# Mutating a nanobody against a bacterial DUF304 domain-containing protein

The target, a bacterial DUF304 domain-containing protein: MVFMGFQTSHAKIGYSRYEFGKIFQIYSQNVYAGLFRDFSFTEINGQFFISFREEAGKTPLITVEKRRLGPDTNLFVATTPGPKGQPVEIVRSEKIDLFAERLKDEINEMRENKTHSGLRVVS

The starting nanobody, numbered sequentially along its chain: QLQLVESGGGLVQAGGSMRLSCAASGFIGTYLLGWHRQAPGKQRELVAKIRFDDTSYDDSVKGRFTISRDNTKNTVYLQMNSLKVEDTAVYYCAATRYYIGSSVTYWGQGTQVTVSS

Every structure and outcome here was computed, and none was measured.

## V104L

The first variant enlarged the binder's Val104, a CDR3 residue with no consistent target contact. Predicted affinity after V104L stood about level with that of the starting design. Leucine reached the target's Arg120, but this contact apparently added little, and the starting sequence remained the working design.

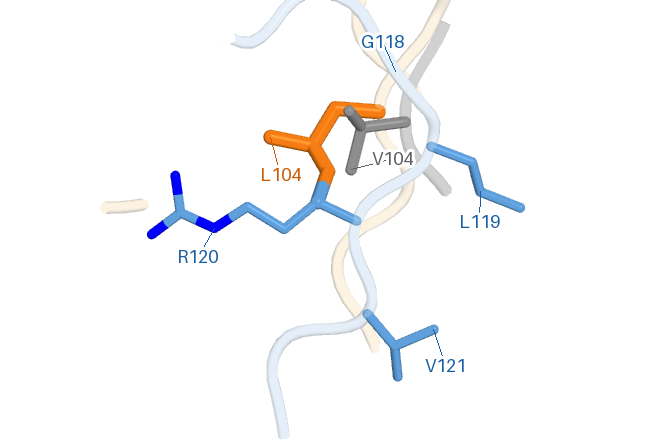
V104L near target residues Gly118 to Val121, with the old side chain gray, the new one orange and the target blue. Here and below, any dashes link polar atoms that lie close in one sampled model; the text follows the consensus of the predictions, so the two can differ.

## F27W + F52Y

In CDR1, Phe27 lay against the target's helical Arg102, while Phe52 in CDR2 covered the target strand from Glu89 to Arg92. Swapping in F27W + F52Y left a weaker predicted binder, with no reliable placement on the target. Both mutations added bulk and a polar group, which may have crowded these sites, though neither could be blamed alone.

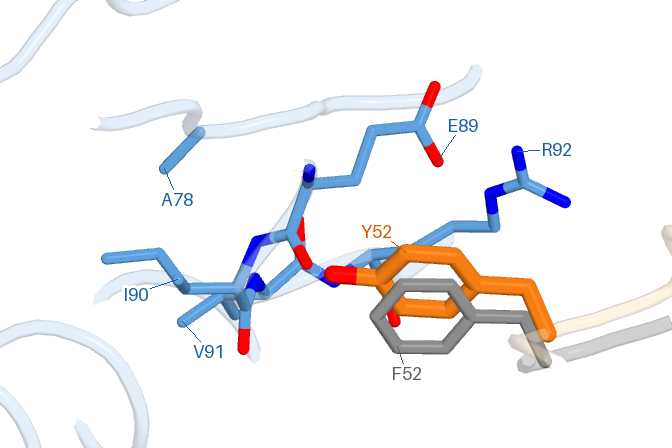
F52Y overlaid on the working design's pose, with target Ala78 and Glu89 to Arg92.

## R51Y + S103A

The binder's Arg51, in CDR2, hydrogen-bonded to the backbone of target Glu89, and Ser103 in CDR3 grazed target Pro83. With R51Y + S103A, the nanobody ended up binding worse in the model. Its new contacts were uncertain, but Arg51 had seemingly had more to lose than Ser103.

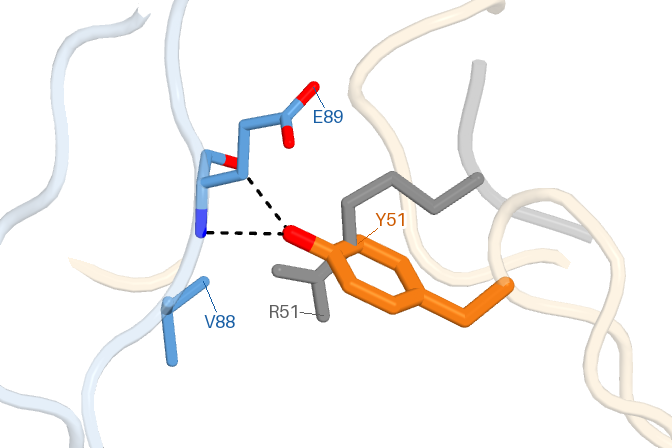
R51Y beside target Val88 and Glu89.

## Y98R

Tyr98 in CDR3 rested against the target's Pro83 and Val88. For the Y98R variant, computed affinity declined, and no dependable complex emerged. A flexible, charged side chain was probably a poor substitute for a ring against these nonpolar residues.

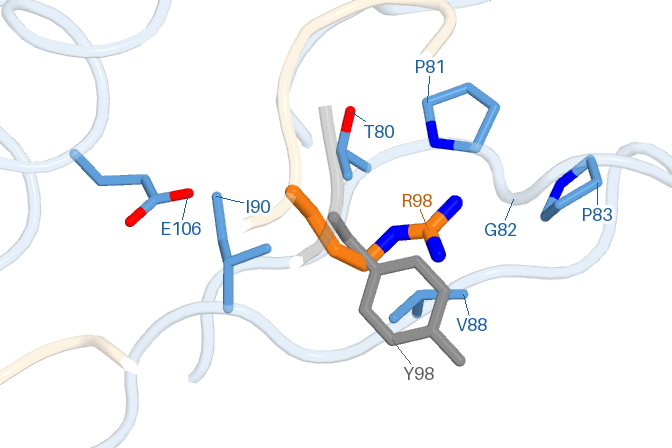
Y98R among target residues including Pro83, Val88, Ile90 and Glu106.

## R51Y

This variant changed only the binder's Arg51, the hydrogen-bond partner of target Glu89. R51Y was expected to lower affinity even without S103A. The binding geometry was unresolved, but a rigid phenol plausibly could not reach the target backbone as arginine had.

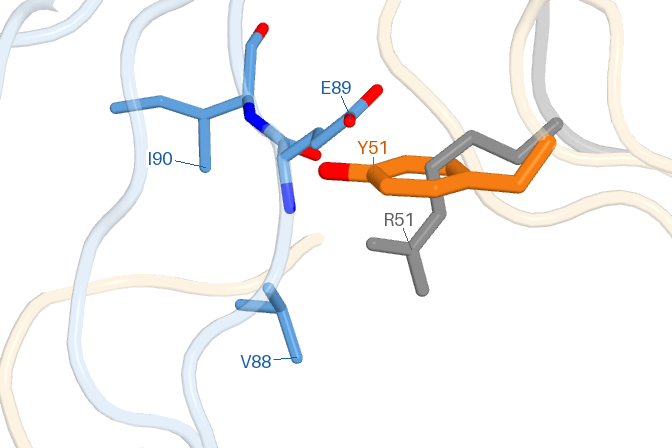
R51Y superimposed on the working design's pose, near target Val88, Glu89 and Ile90.

## Y98I

Isoleucine replaced the binder's Tyr98 ring beside target Pro83 and Val88. Modelled affinity after Y98I fell below that of the working design, and the nanobody could not be placed with confidence. Hydrophobicity alone seemed insufficient, suggesting that tyrosine's flat shape or reach mattered.

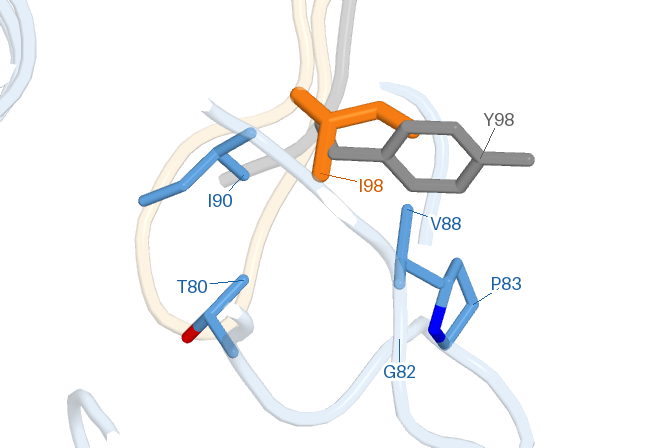
Y98I with target Thr80, Gly82, Pro83, Val88 and Ile90.

## R51N

The binder's Arg51, bonded to the target's Glu89 backbone, became asparagine. The swap was predicted to weaken binding and gave no trustworthy structure. Asparagine, like tyrosine, can donate a hydrogen bond, so arginine's length or positive charge was probably what both lacked.

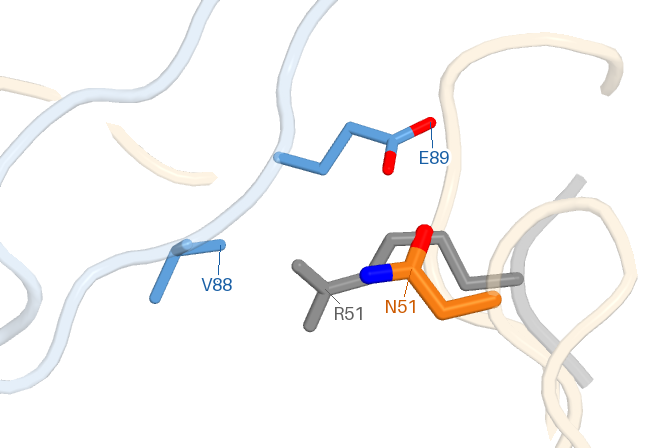
R51N next to target Val88 and Glu89.

## F52D + S103M

These mutations replaced the binder's Phe52, on the target's Glu89 to Arg92 strand, and its Ser103, at the edge of target Pro83. The nanobody ended up with poorer predicted binding and no clear orientation. Putting a small acid near target Ile90 and Glu89 was a likely cause, although methionine's share could not be separated.

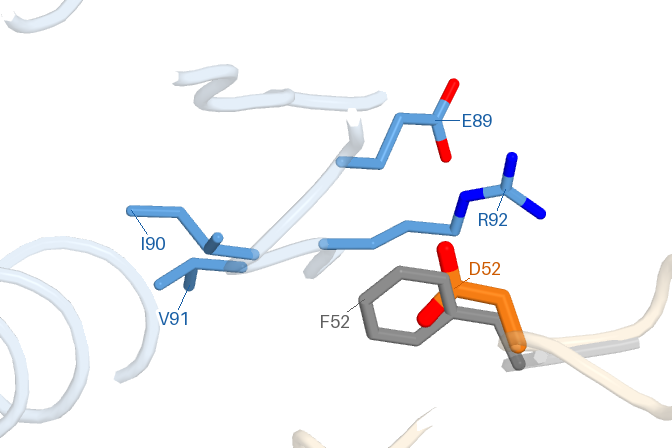
F52D laid onto the working design's pose, along target Glu89 to Arg92.

## Y99Q + G101I

In CDR3, Tyr99 contacted the target helix at Met110 and Asn113, and Gly101 formed a backbone-to-backbone hydrogen bond with target Pro81. For Y99Q + G101I, predicted affinity dropped. The new contacts could not be established, but isoleucine may have obstructed the close backbone approach, and glutamine may have suited the target's methionine less well.

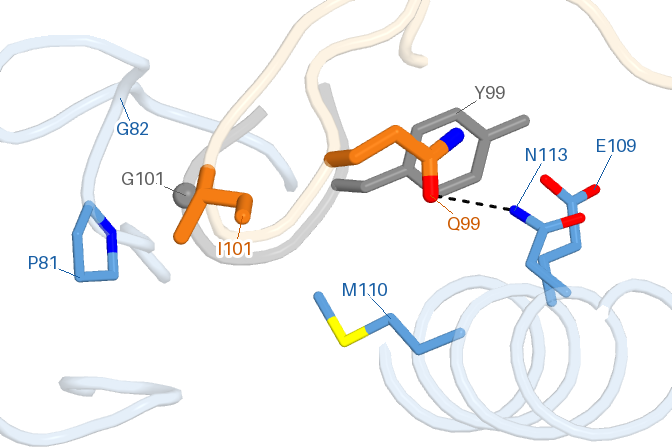
Y99Q + G101I with target Pro81, Gly82, Glu109, Met110 and Asn113.

## F52R

Arginine took the place of the binder's Phe52, which lay across target Glu89 to Arg92. F52R was expected to reduce affinity, and the complex was poorly defined. Any attraction to target Glu89 presumably failed to offset the lost ring and the like charge of target Arg92.

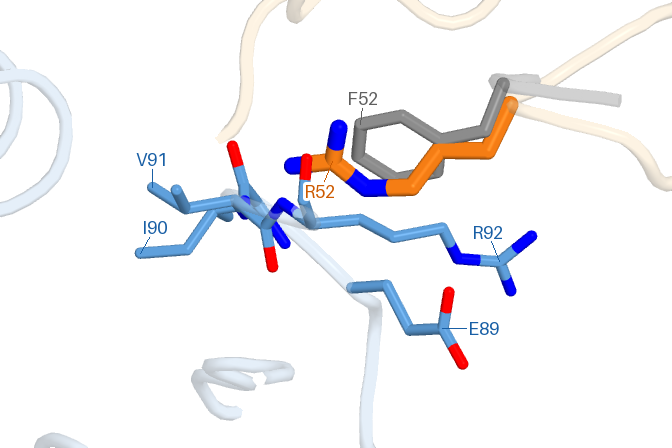
F52R overlaid on the working design's pose, against target Glu89 to Arg92.

## R97L + Y98F

Arg97 in CDR3 formed salt bridges with the target's helical Glu106 and Glu109, while its neighbour Tyr98 touched target Pro83 and Val88. Computed affinity after R97L + Y98F stood below that of the working design, with no settled binding mode. Since phenylalanine kept the ring, the missing positive charge was the likelier cause, though neither mutation was tested alone.

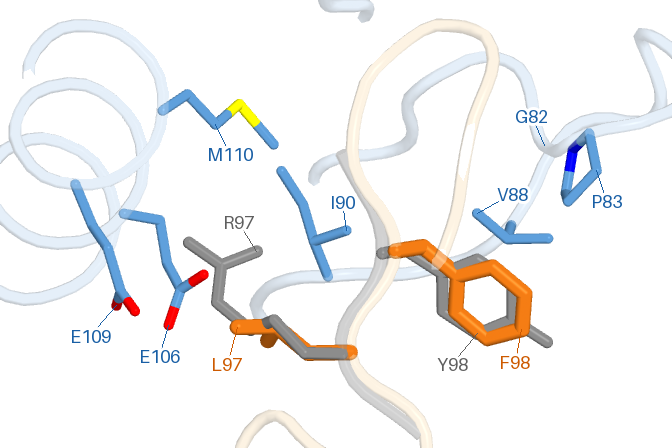
R97L + Y98F on the working design's pose, with target residues including Pro83, Val88, Glu106 and Glu109.

## Y31L

Tyr31 in CDR1 had no persistent contact with the target. Swapping in Y31L made the nanobody a stronger predicted binder, and this variant became the working design. Leu31 made no lasting contact either, but the binder's Tyr99 gained a hydrogen bond to target Glu109. Contacts at the mutated position did not explain the gain, which may have come from neighbouring loops settling differently.

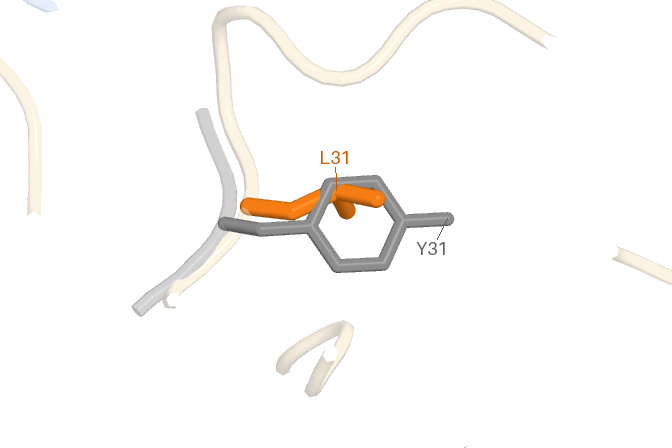
Y31L, with no target residue close enough to be drawn.

## Y98L + G101M

The binder's Tyr98 leaned on target Pro83 and Val88, and its Gly101 bonded to the backbone of target Pro81. With Y98L + G101M, the nanobody ended up binding far worse in the model than the working design. No credible arrangement was found, possibly because one mutation removed a useful ring while the other added bulk where the backbones met.

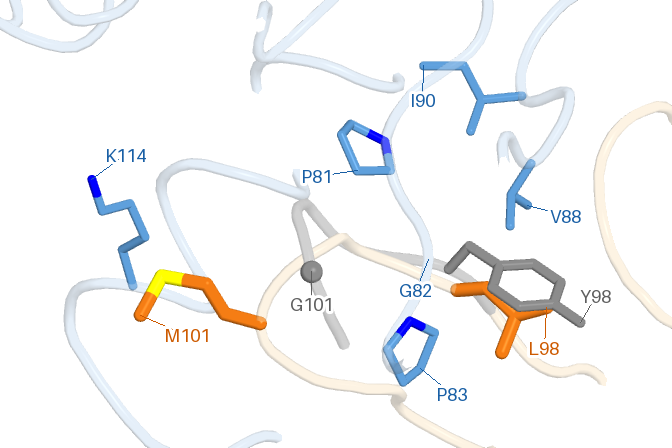
Y98L + G101M near target Pro81 to Pro83, Val88, Ile90 and Lys114.

## F52T

Threonine replaced the binder's Phe52 over the target strand from Glu89 to Arg92. For this variant, predicted affinity declined steeply, and the interface could not be modelled reliably. A short, branched, polar side chain probably covered too little of the strand.

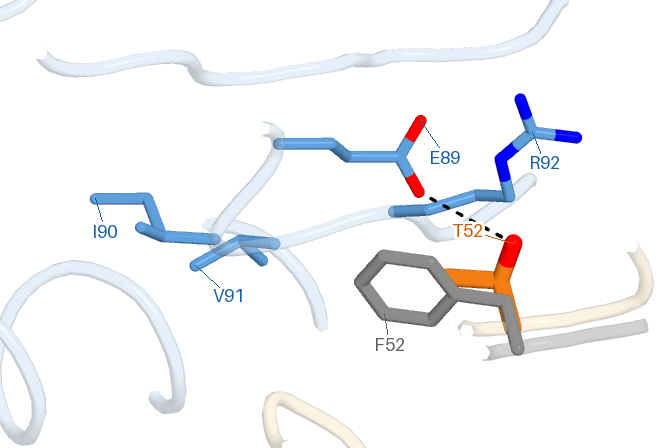
F52T beside target Glu89, Ile90, Val91 and Arg92.

## I100F

Ile100 in CDR3 sat against the target's Leu61 and Met110. I100F was expected to raise affinity, and it joined Y31L in the working design.

Phe100 kept both contacts, extended to target Leu35, Ile62 and Lys114, and hydrogen-bonded through its backbone to target Thr80. The larger ring seemed to fill a mostly hydrophobic pocket that isoleucine had only partly occupied. Elsewhere, the binder's Tyr99 met target Lys114, and its Tyr106 gained a hydrogen bond to target Asn113. These gains apparently outweighed the loss of Tyr99's contacts with target Glu109 and of a salt bridge between binder Asp54 and target Arg92.

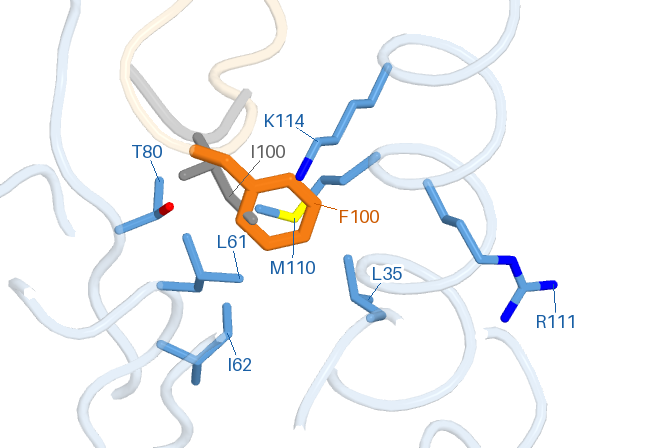
I100F among target residues including Leu35, Leu61, Ile62, Thr80, Met110 and Lys114.

## Y99V + S102D

The binder's Tyr99 now touched target Met110, Asn113 and Lys114 and hydrogen-bonded to target Ser117, while Ser102 in CDR3 brushed target Pro81 and Pro83. Predicted affinity after Y99V + S102D stood above that of the working design, so both mutations were carried forward.

Val99 retained the contacts with Met110 and Lys114, and Asp102 only skimmed the target's Pro81 to Pro83 loop. The binder's Val104 came to rest on target Asn113, while Phe100 lost its bond to target Thr80. A compact valine may have let CDR3 repack against the helix, but the benefit could not be assigned to either mutation.

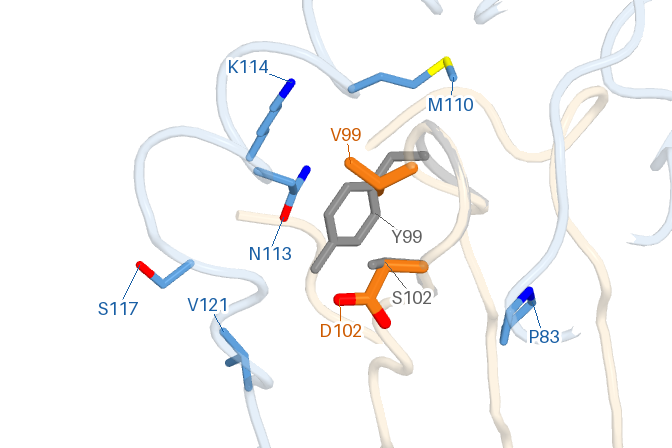
Y99V + S102D with target residues including Pro83, Met110, Asn113, Lys114 and Ser117.

## G101T

This mutation gave a side chain to the binder's Gly101, whose backbone still bonded to target Pro81. Swapping in G101T left a much weaker predicted binder without a well-defined position on the target. As with the paired mutations to isoleucine and methionine, the result suggested that this spot had little room or required a backbone conformation best suited to glycine.

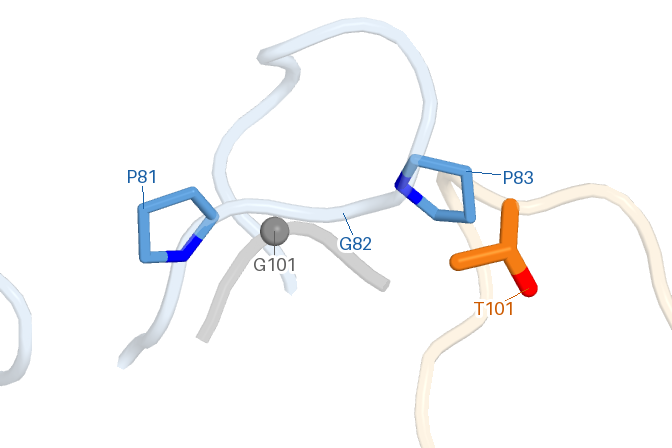
G101T superimposed on the working design's pose, beside target Pro81, Gly82 and Pro83.

## F52V

Valine replaced the binder's Phe52, which spanned target Glu89 to Arg92. The nanobody ended up with far poorer computed binding, and the working design was kept. Val52 made only glancing contact with target Glu89, suggesting that the strand needed a broad ring as well as nonpolar character.

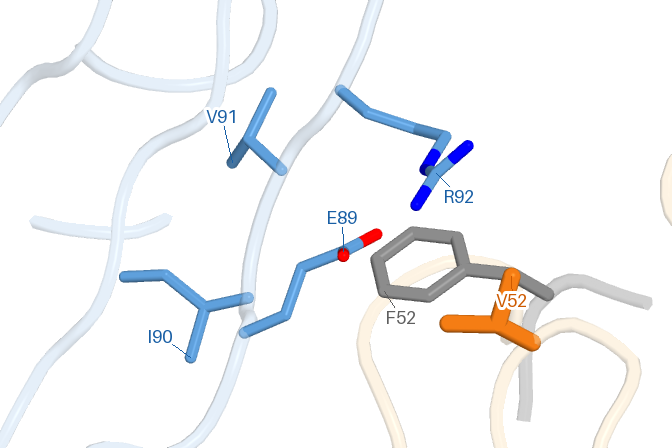
F52V along target Glu89 to Arg92.

## The final design

The best design combined Y31L + Y99V + I100F + S102D. It was predicted to bind far better than the starting nanobody, with a confidently modelled interface.

Its sequence: QLQLVESGGGLVQAGGSMRLSCAASGFIGTLLLGWHRQAPGKQRELVAKIRFDDTSYDDSVKGRFTISRDNTKNTVYLQMNSLKVEDTAVYYCAATRYVFGDSVTYWGQGTQVTVSS

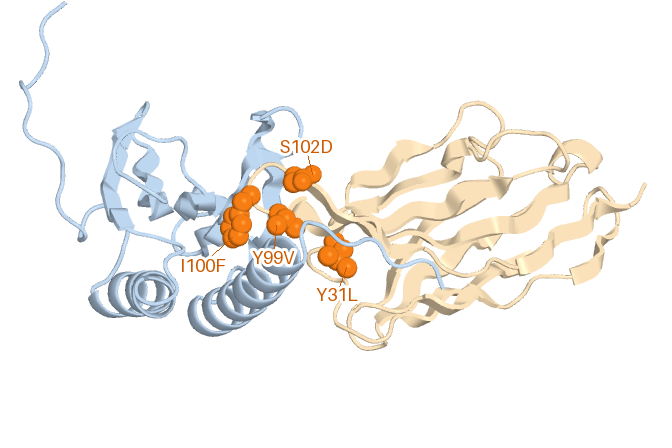
The final complex, with the target pale blue, the binder pale orange and the side chains that differ from the start as orange spheres.

## What this target wants from a binder

The predictions favored two phenylalanine anchors on the binder: Phe52 across the target's Glu89 to Arg92 strand, and Phe100 among target Leu35, Leu61, Ile62 and Met110. They also favored keeping the binder's long, charged Arg51 at the target's Glu89 backbone, its aromatic Tyr98 against target Pro83 and Val88, and its Gly101 close to target Pro81.

Along the target helix, the best model paired binder Arg97 and Thr30 with target Glu106, binder Phe27 with target Arg102, and binder Val104 and Tyr106 with target Asn113, although the value of each contact was not isolated. Leucine was preferred to tyrosine at binder position 31, and Val99 with Asp102 was favored as a pair.

The predictions argued against small or charged residues at binder position 52, non-aromatic replacements at 98, tyrosine or asparagine at 51, added bulk at 101 and, less certainly, removing the positive charge at 97.